Target, an SMC interacting protein from Bacillaceae: MYPKAYIDYLVHFHGDRDYFECHELLEEYWKDHDPGNKNSVWAAFIQLAVGSYHFRRGNIAGSSRTLNKALASFKQRENELARLGLNKNEFLSKLEAFITTVETGRVYQSFVIPIHDPSLKEMCMEACLDKGFDWCKKDYTPSADIIDRHKSRDRSSVIFEREMALKKKHGSKEPSPE

Starting design, a 76-residue minibinder: NDEDEEEERRRLRELIEDGFYLLIDLEMQAGDEADEGGASAEEAEEMARELDELEEELDEAMAELEALDAEEAARQ

Predicted complex (target, then binder):
Amino acid sequence: MYPKAYIDYLVHFHGDRDYFECHELLEEYWKDHDPGNKNSVWAAFIQLAVGSYHFRRGNIAGSSRTLNKALASFKQRENELARLGLNKNEFLSKLEAFITTVETGRVYQSFVIPIHDPSLKEMCMEACLDKGFDWCKKDYTPSADIIDRHKSRDRSSVIFEREMALKKKHGSKEPSPE
Amino acid sequence: NDEDEEEERRRLRELIEDGFYLLIDLEMQAGDEADEGGASAEEAEEMARELDELEEELDEAMAELEALDAEEAARQ
Repeated sequence: MYPKAYIDYLVHFHGDRDYFECHELLEEYWKDHDPGNKNSVWAAFIQLAVGSYHFRRGNIAGSSRTLNKALASFKQRENELARLGLNKNEFLSKLEAFITTVETGRVYQSFVIPIHDPSLKEMCMEACLDKGFDWCKKDYTPSADIIDRHKSRDRSSVIFEREMALKKKHGSKEPSPE
Repeated sequence: NDEDEEEERRRLRELIEDGFYLLIDLEMQAGDEADEGGASAEEAEEMARELDELEEELDEAMAELEALDAEEAARQ
């Protein structure tokens, strides 16, 4: 049985192409079910969505950076890919090709995660239909609201608090030189 | 006391873990200004450098906590 958040991720990834929603769904699941694991397979799927978001918006450097992190993480978690209904070799090969597409400056193309398990694919296609999405529609362009969807965070105050707590607990570290 | 020290380690671990979530959120934000034509290549590079520095700091802090936990477990 597949987690609902994973099914919903696949539905948004291939349906309305809402990569921001993909990020939100799996970040919540990651916090609940694999908390604090930087190398979680869920973080890798989030990074795949983030890289696709940047590719679509023309941020090639950001896309390449994030997708290569995702690829490295997926390679370390290959046995989990099969348990998530994917053919690991096909998925990794297609992701490598997608990264090449990004890095050679080609026109945006959406990535299609190659679902191997027919029951997972059927569940995703049914959920797409229920939400009014077309599964993997060719030449689909979502609304500007979806393409430009983002979450603003005030990173300065959060970073400052973490640095102060880290310094207090582990003693002062000299600032990194620039 | 030992209970207070364990609680502080737990809190610090949670802060570091929240930092990993923040890092991913910031990665999604990093290109928005460049796409609108407002950010220079220099600004985009600085943002990427800041994210790499934050990631390195979080990795180092977590490794230190894990080493401390291993030392404590070995003494028990």

The site combines a hydrophobic patch, including target W30, I46, V50 and Y53, with many basic residues, among them target K38, R57, R65, K69 and R162. Binder helix 1 lies against the patch, while helix 2 contributes mostly salt bridges. All structures and outcomes here come from computer predictions, and none is measured. Each candidate adds binder mutations to the baseline, the best design so far, and is compared with it.

The first candidate is L51R, on helix 2, where the leucine only grazes target R65. There is reason to expect that it makes binding much weaker. The model cannot place this binder reliably, and so faint an original contact does not explain so large a loss. The starting design remains the baseline.

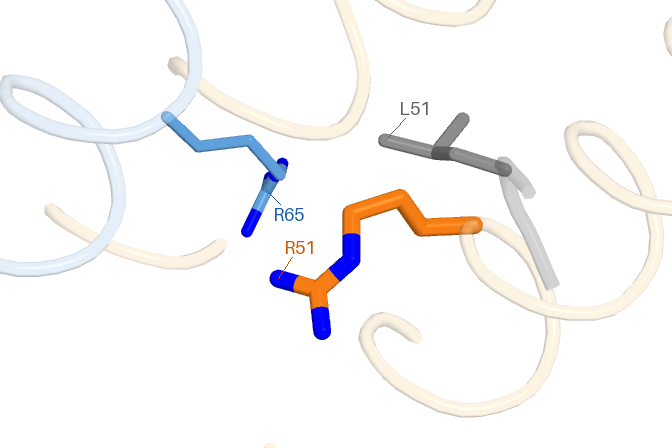
L51R beside target R65, with the old side chain in gray, the new one in orange and the target in blue. These views use one predicted model apiece and draw its polar contacts as dashes; only those that persist from model to model count as bonds in the text.

E64R reverses the charge of a helix 2 glutamate that brushes target H170 and K173. Scoring it suggests poorer predicted binding, so it is dropped. No dependable binding geometry emerges, though an acid may suit the neighborhood of a target lysine better than arginine does.

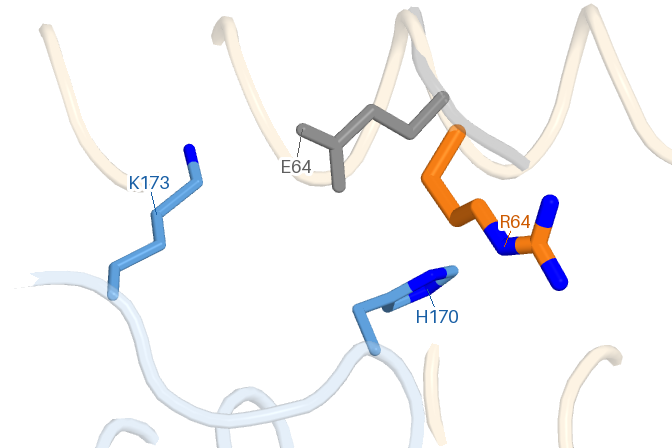
E64R, laid onto the earlier design's pose, with target H170 and K173.

M28E replaces a helix 1 methionine that rests against target F20, H23, V50 and Y53. The predicted change in binding is an increase, and M28E enters the baseline. The glutamate keeps contact with target V50 and Y53 and forms a hydrogen bond to target H23. Nearby, binder D32 gains packing against target Y53 and a hydrogen bond to target H150. This spot probably rewards a side chain that can engage the polar groups of the surrounding rings as well as lean on them.

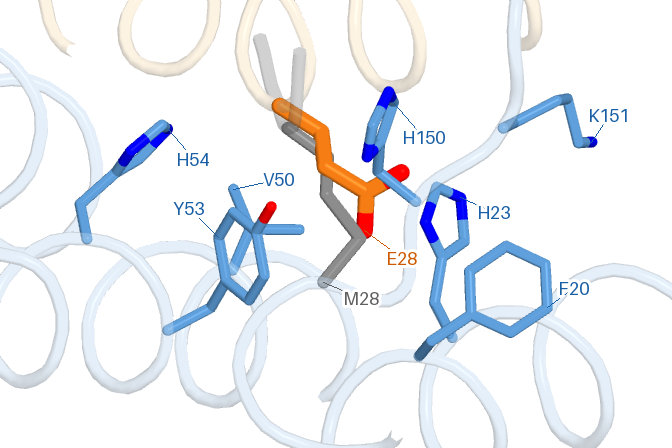
M28E among target F20, H23, V50, Y53, H54, H150 and K151.

L51R is next tried alongside M28E, with the leucine still at the edge of target R65. In the model, the change seems to hurt badly, and it is not kept. The binder's placement is again uncertain, leaving no contacts to interpret.

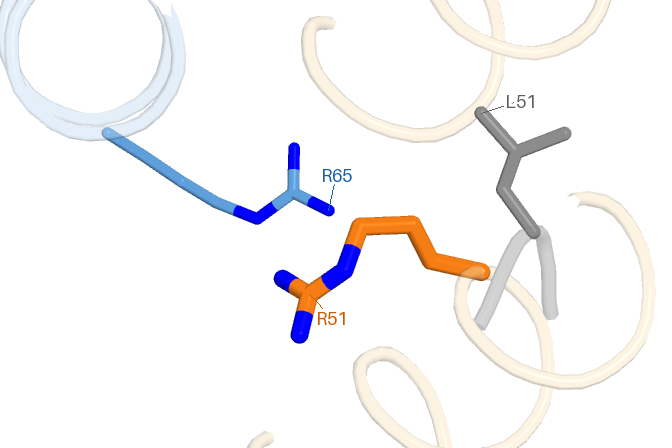
L51R next to target R65.

The next candidate combines E8W on helix 1 with L51E and E57W on helix 2. Binder E8 and E57 form salt bridges with target K168 and R162, respectively, and binder L51 skims target R65. The computed outcome is a strongly destabilized complex, so the baseline stands. No trustworthy pose is found. Trading two ion pairs for bulky rings may be costly, but the three effects cannot be separated.

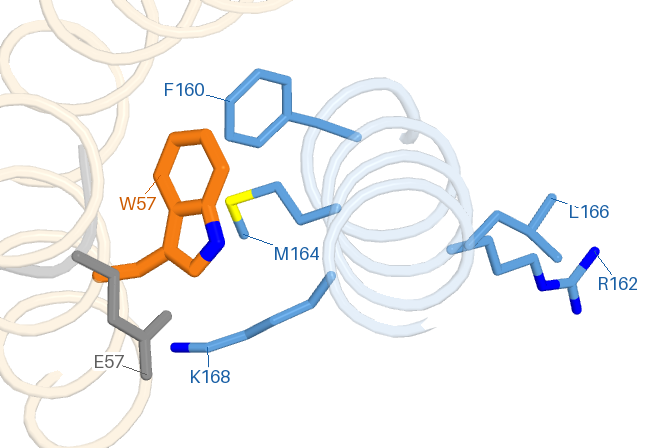
E57W with target F160, R162, M164, L166 and K168.

I24K puts a lysine on helix 1 where isoleucine sits against target W30. Our computational screen predicts that it weakens binding, and isoleucine stays. The lysine still touches target W30 and reaches target Q47, but binder E27 loses its salt bridge to target R65. A charge is probably a poor fit for this largely hydrophobic patch.

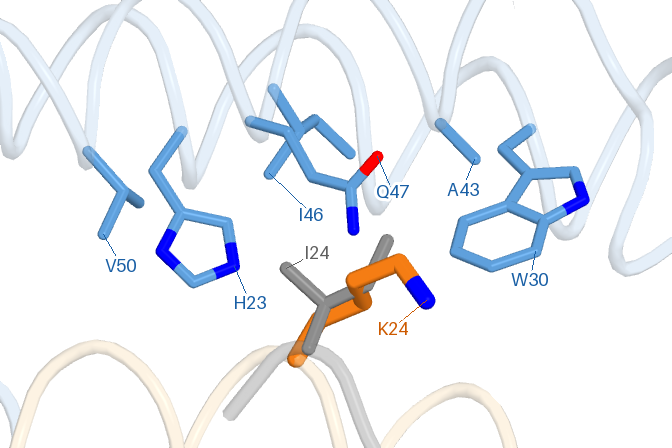
I24K among target H23, W30, A43, I46, Q47 and V50.

D32Y changes a helix 1 aspartate that pairs with target R57 and hydrogen-bonds to target Y53 and H150. There is reason to expect weaker binding, so the aspartate is retained. Tyrosine lies against target Y53, H54, H150 and R155 but makes none of those polar bonds. The binder shifts, and its D25 loses salt bridges to target K151 and R153. The added packing apparently fails to repay these losses.

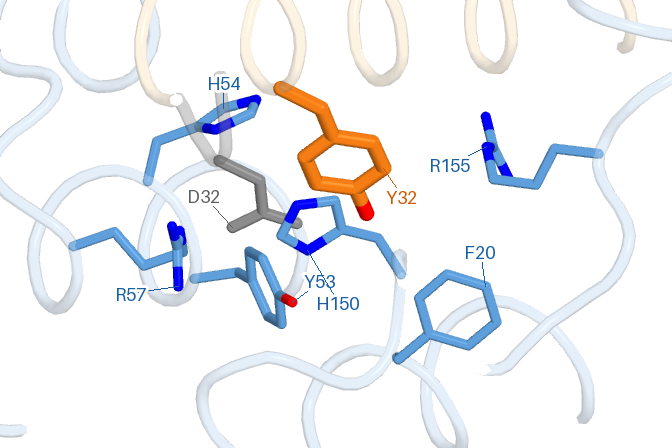
D32Y with target F20, Y53, H54, R57, H150 and R155.

Q29W, E57V and A61W come together. On helix 1, binder Q29 touches target K151 and R153 and hydrogen-bonds to the backbone of the former. On helix 2, binder E57 pairs with target R162, and binder A61 just reaches target K169. Scoring the trio suggests far poorer predicted binding, and it is discarded. Lost polar bonds or added bulk could be responsible, but there is no reliable pose to tell which.

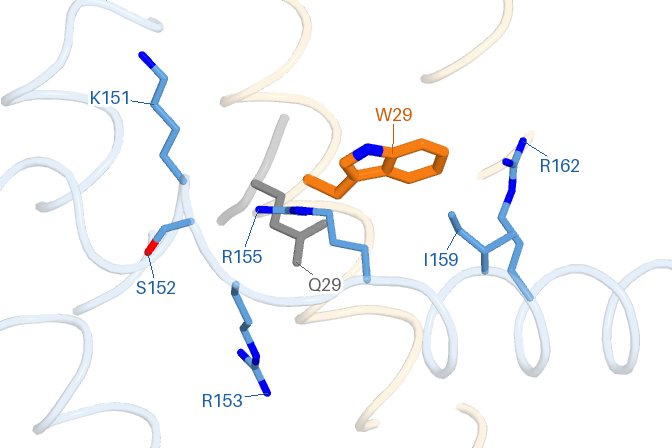
Q29W with target K151, S152, R153, R155, I159 and R162.

L26T shortens a helix 1 side chain that leans on target V158. The predicted change in binding is a decrease, so leucine remains. The binder adopts a different pose, in which threonine has no lasting contact with the target. Leucine may help to seat the helix, and threonine is also a poorer helix former.

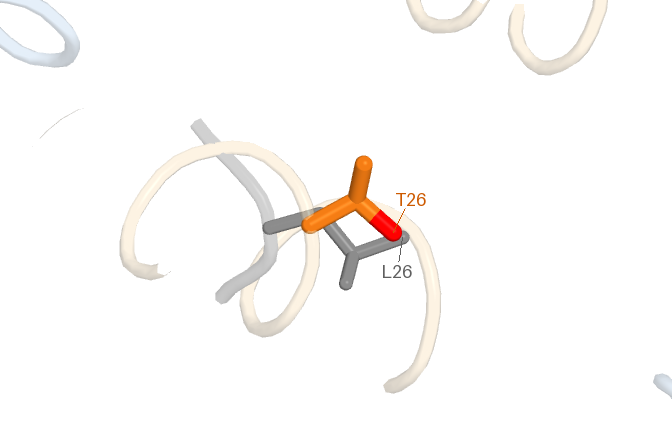
L26T, with the old binder laid onto the new pose and no target residue close enough to draw.

Another candidate joins E8R on helix 1 with L51R and E55D on helix 2. Binder E8 pairs with target K168, binder L51 grazes target R65, and binder E55 forms salt bridges with target K38 and K69. In the model, the combination seems to help greatly, and all three mutations join M28E in the baseline.

Binder D55 keeps both salt bridges, R8 has no steady partner, and R51 sits near the like charge of target R65. The pose shifts: binder R13 now meets target P35 and G36, and binder L15 meets target E161. Meanwhile binder F20 leaves target K38, and binder Y21 leaves target K31 and G36. The contacts of the mutated residues do not explain the gain, which may come from this reseating. No single mutation can be credited, and the contrast with L51R alone suggests that its effect depends on context.

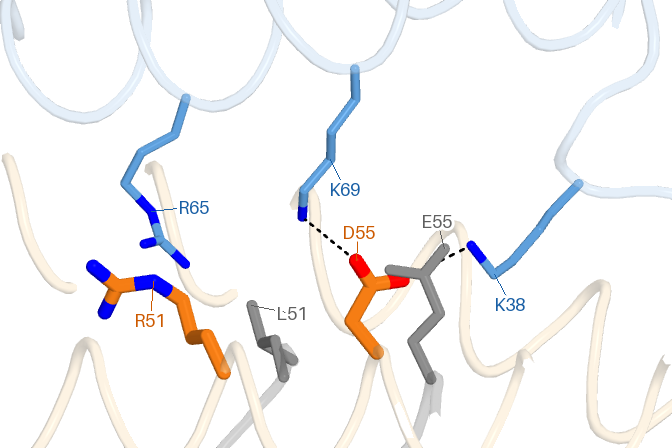
E55D and L51R with target K38, R65 and K69.

R51V removes the helix 2 arginine that lies near target R65. The computed outcome is a greatly destabilized complex, so arginine stays. The model finds no convincing placement. Relief of charge repulsion would predict the opposite, so the arginine may support this baseline's arrangement in a way its contacts do not reveal.

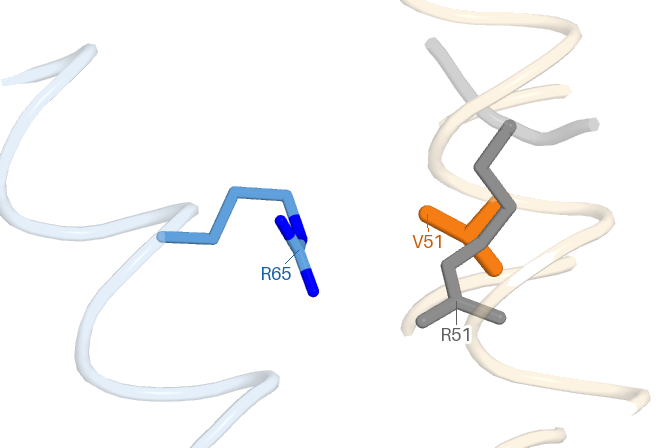
R51V beside target R65.

R8D, L26D and E57L span both helices. Binder R8 has no regular target contact, L26 brushes target R155, and E57 both rests on and pairs with target R162. Our screen predicts that the set weakens binding sharply, and the baseline is unchanged. The pose is unresolved. Losing the salt bridge or placing a charge at binder position 26 could each contribute.

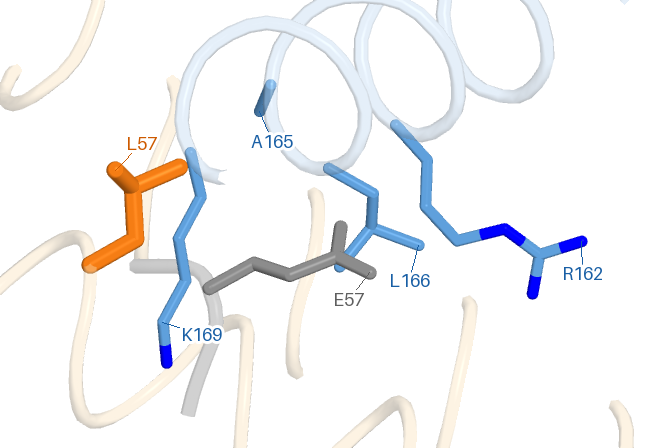
E57L with target R162, A165, L166 and K169.

L26M and E28P on helix 1 are combined with A48E on helix 2. Binder L26 and A48 lightly touch target R155 and R65, respectively, while binder E28 packs against and hydrogen-bonds to target Y53. There is reason to expect much weaker binding, and none is carried forward. In the shifted pose, binder M26 and E48 lack steady contacts, and P28 only skims target N59. Proline loses the hydrogen bond and may distort the helix, although its effect is not isolated.

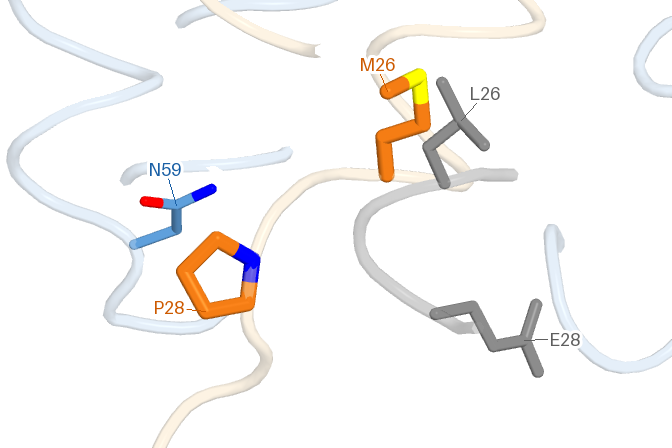
E28P and L26M near target N59, with the old binder laid onto the new pose.

F20V and Y21F on helix 1 are tried with L58F on helix 2. Binder F20 nestles against target W30, A43, I46 and Q47, binder Y21 against target E27, W30, I46 and R153, and binder L58 against target K38. Scoring them suggests far poorer predicted binding, so the baseline holds. The pose moves, and valine reaches only target W30 and K38. Binder F21 exchanges target R153 for K31, while binder F58 stays on target K38. Poorer filling of the hydrophobic patch is a plausible cause, but any of the three may contribute.

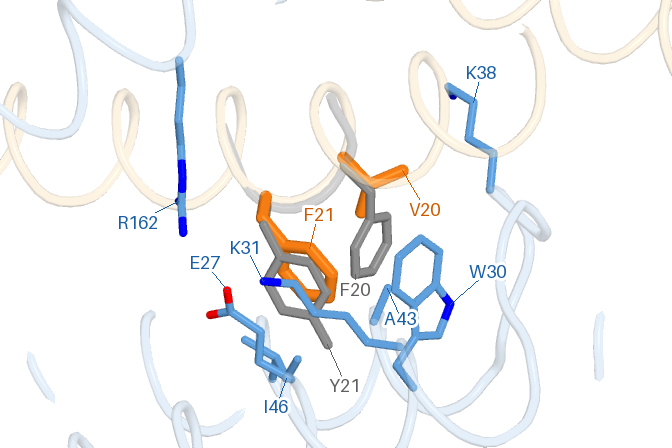
Y21F and F20V with target E27, W30, K31, K38, A43, I46 and R162, the old binder laid onto the new pose.

I16V on helix 1 accompanies R51L and E57P on helix 2. Binder I16 touches target G36, binder R51 lies near target R65, and binder E57 pairs with target R162. The predicted change in binding is a large decrease, and the candidate is set aside. No reliable complex emerges. A proline within the helix, the lost salt bridge and the removal of binder R51 are all possible reasons.

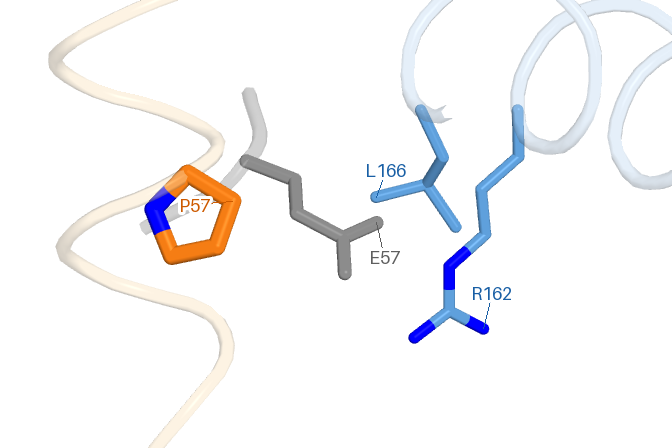
E57P, laid onto the earlier design's pose, with target R162 and L166.

The best design overall carries E8R, M28E, L51R and E55D. Its interface is modelled with confidence, and it is predicted to bind far better than the start.

Final design: NDEDEEERRRRLRELIEDGFYLLIDLEEQAGDEADEGGASAEEAEEMARERDELDEELDEAMAELEALDAEEAARQ

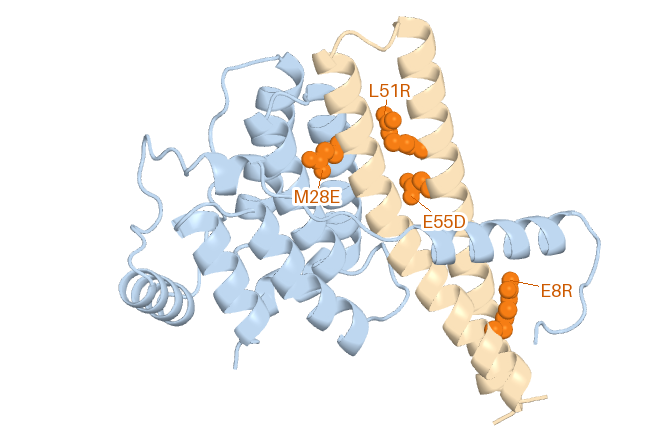
The final complex, with the target in pale blue, the binder in pale orange and the side chains that differ from the start as orange spheres.

For this target, the predictions favor a hydrophobic helix 1 face supported by acids. Aromatic binder F20 and Y21 cover target W30 and I46, and aliphatic binder I24 meets target V50. Binder E28 hydrogen-bonds to target Y53, while binder D32 pairs with target R57. Further acids meet the basic surroundings: binder E27 and D52 at target R65, binder D55 at target K38 and K69, binder D59 at target K38, binder E57 at target R162, and binder E60 at target K169.

Single mutations support isoleucine at binder position 24, leucine at 26, glutamate at 28 and aspartate at 32, whereas the case for the aromatics and the other acids rests on contacts and combined mutations. Arginine at binder position 51 is favored only in the design that also carries E8R and E55D. The predictions disfavor lysine on the hydrophobic patch and tyrosine in place of binder D32, along with combinations that shrink binder F20, replace binder E57 or put proline in either helix.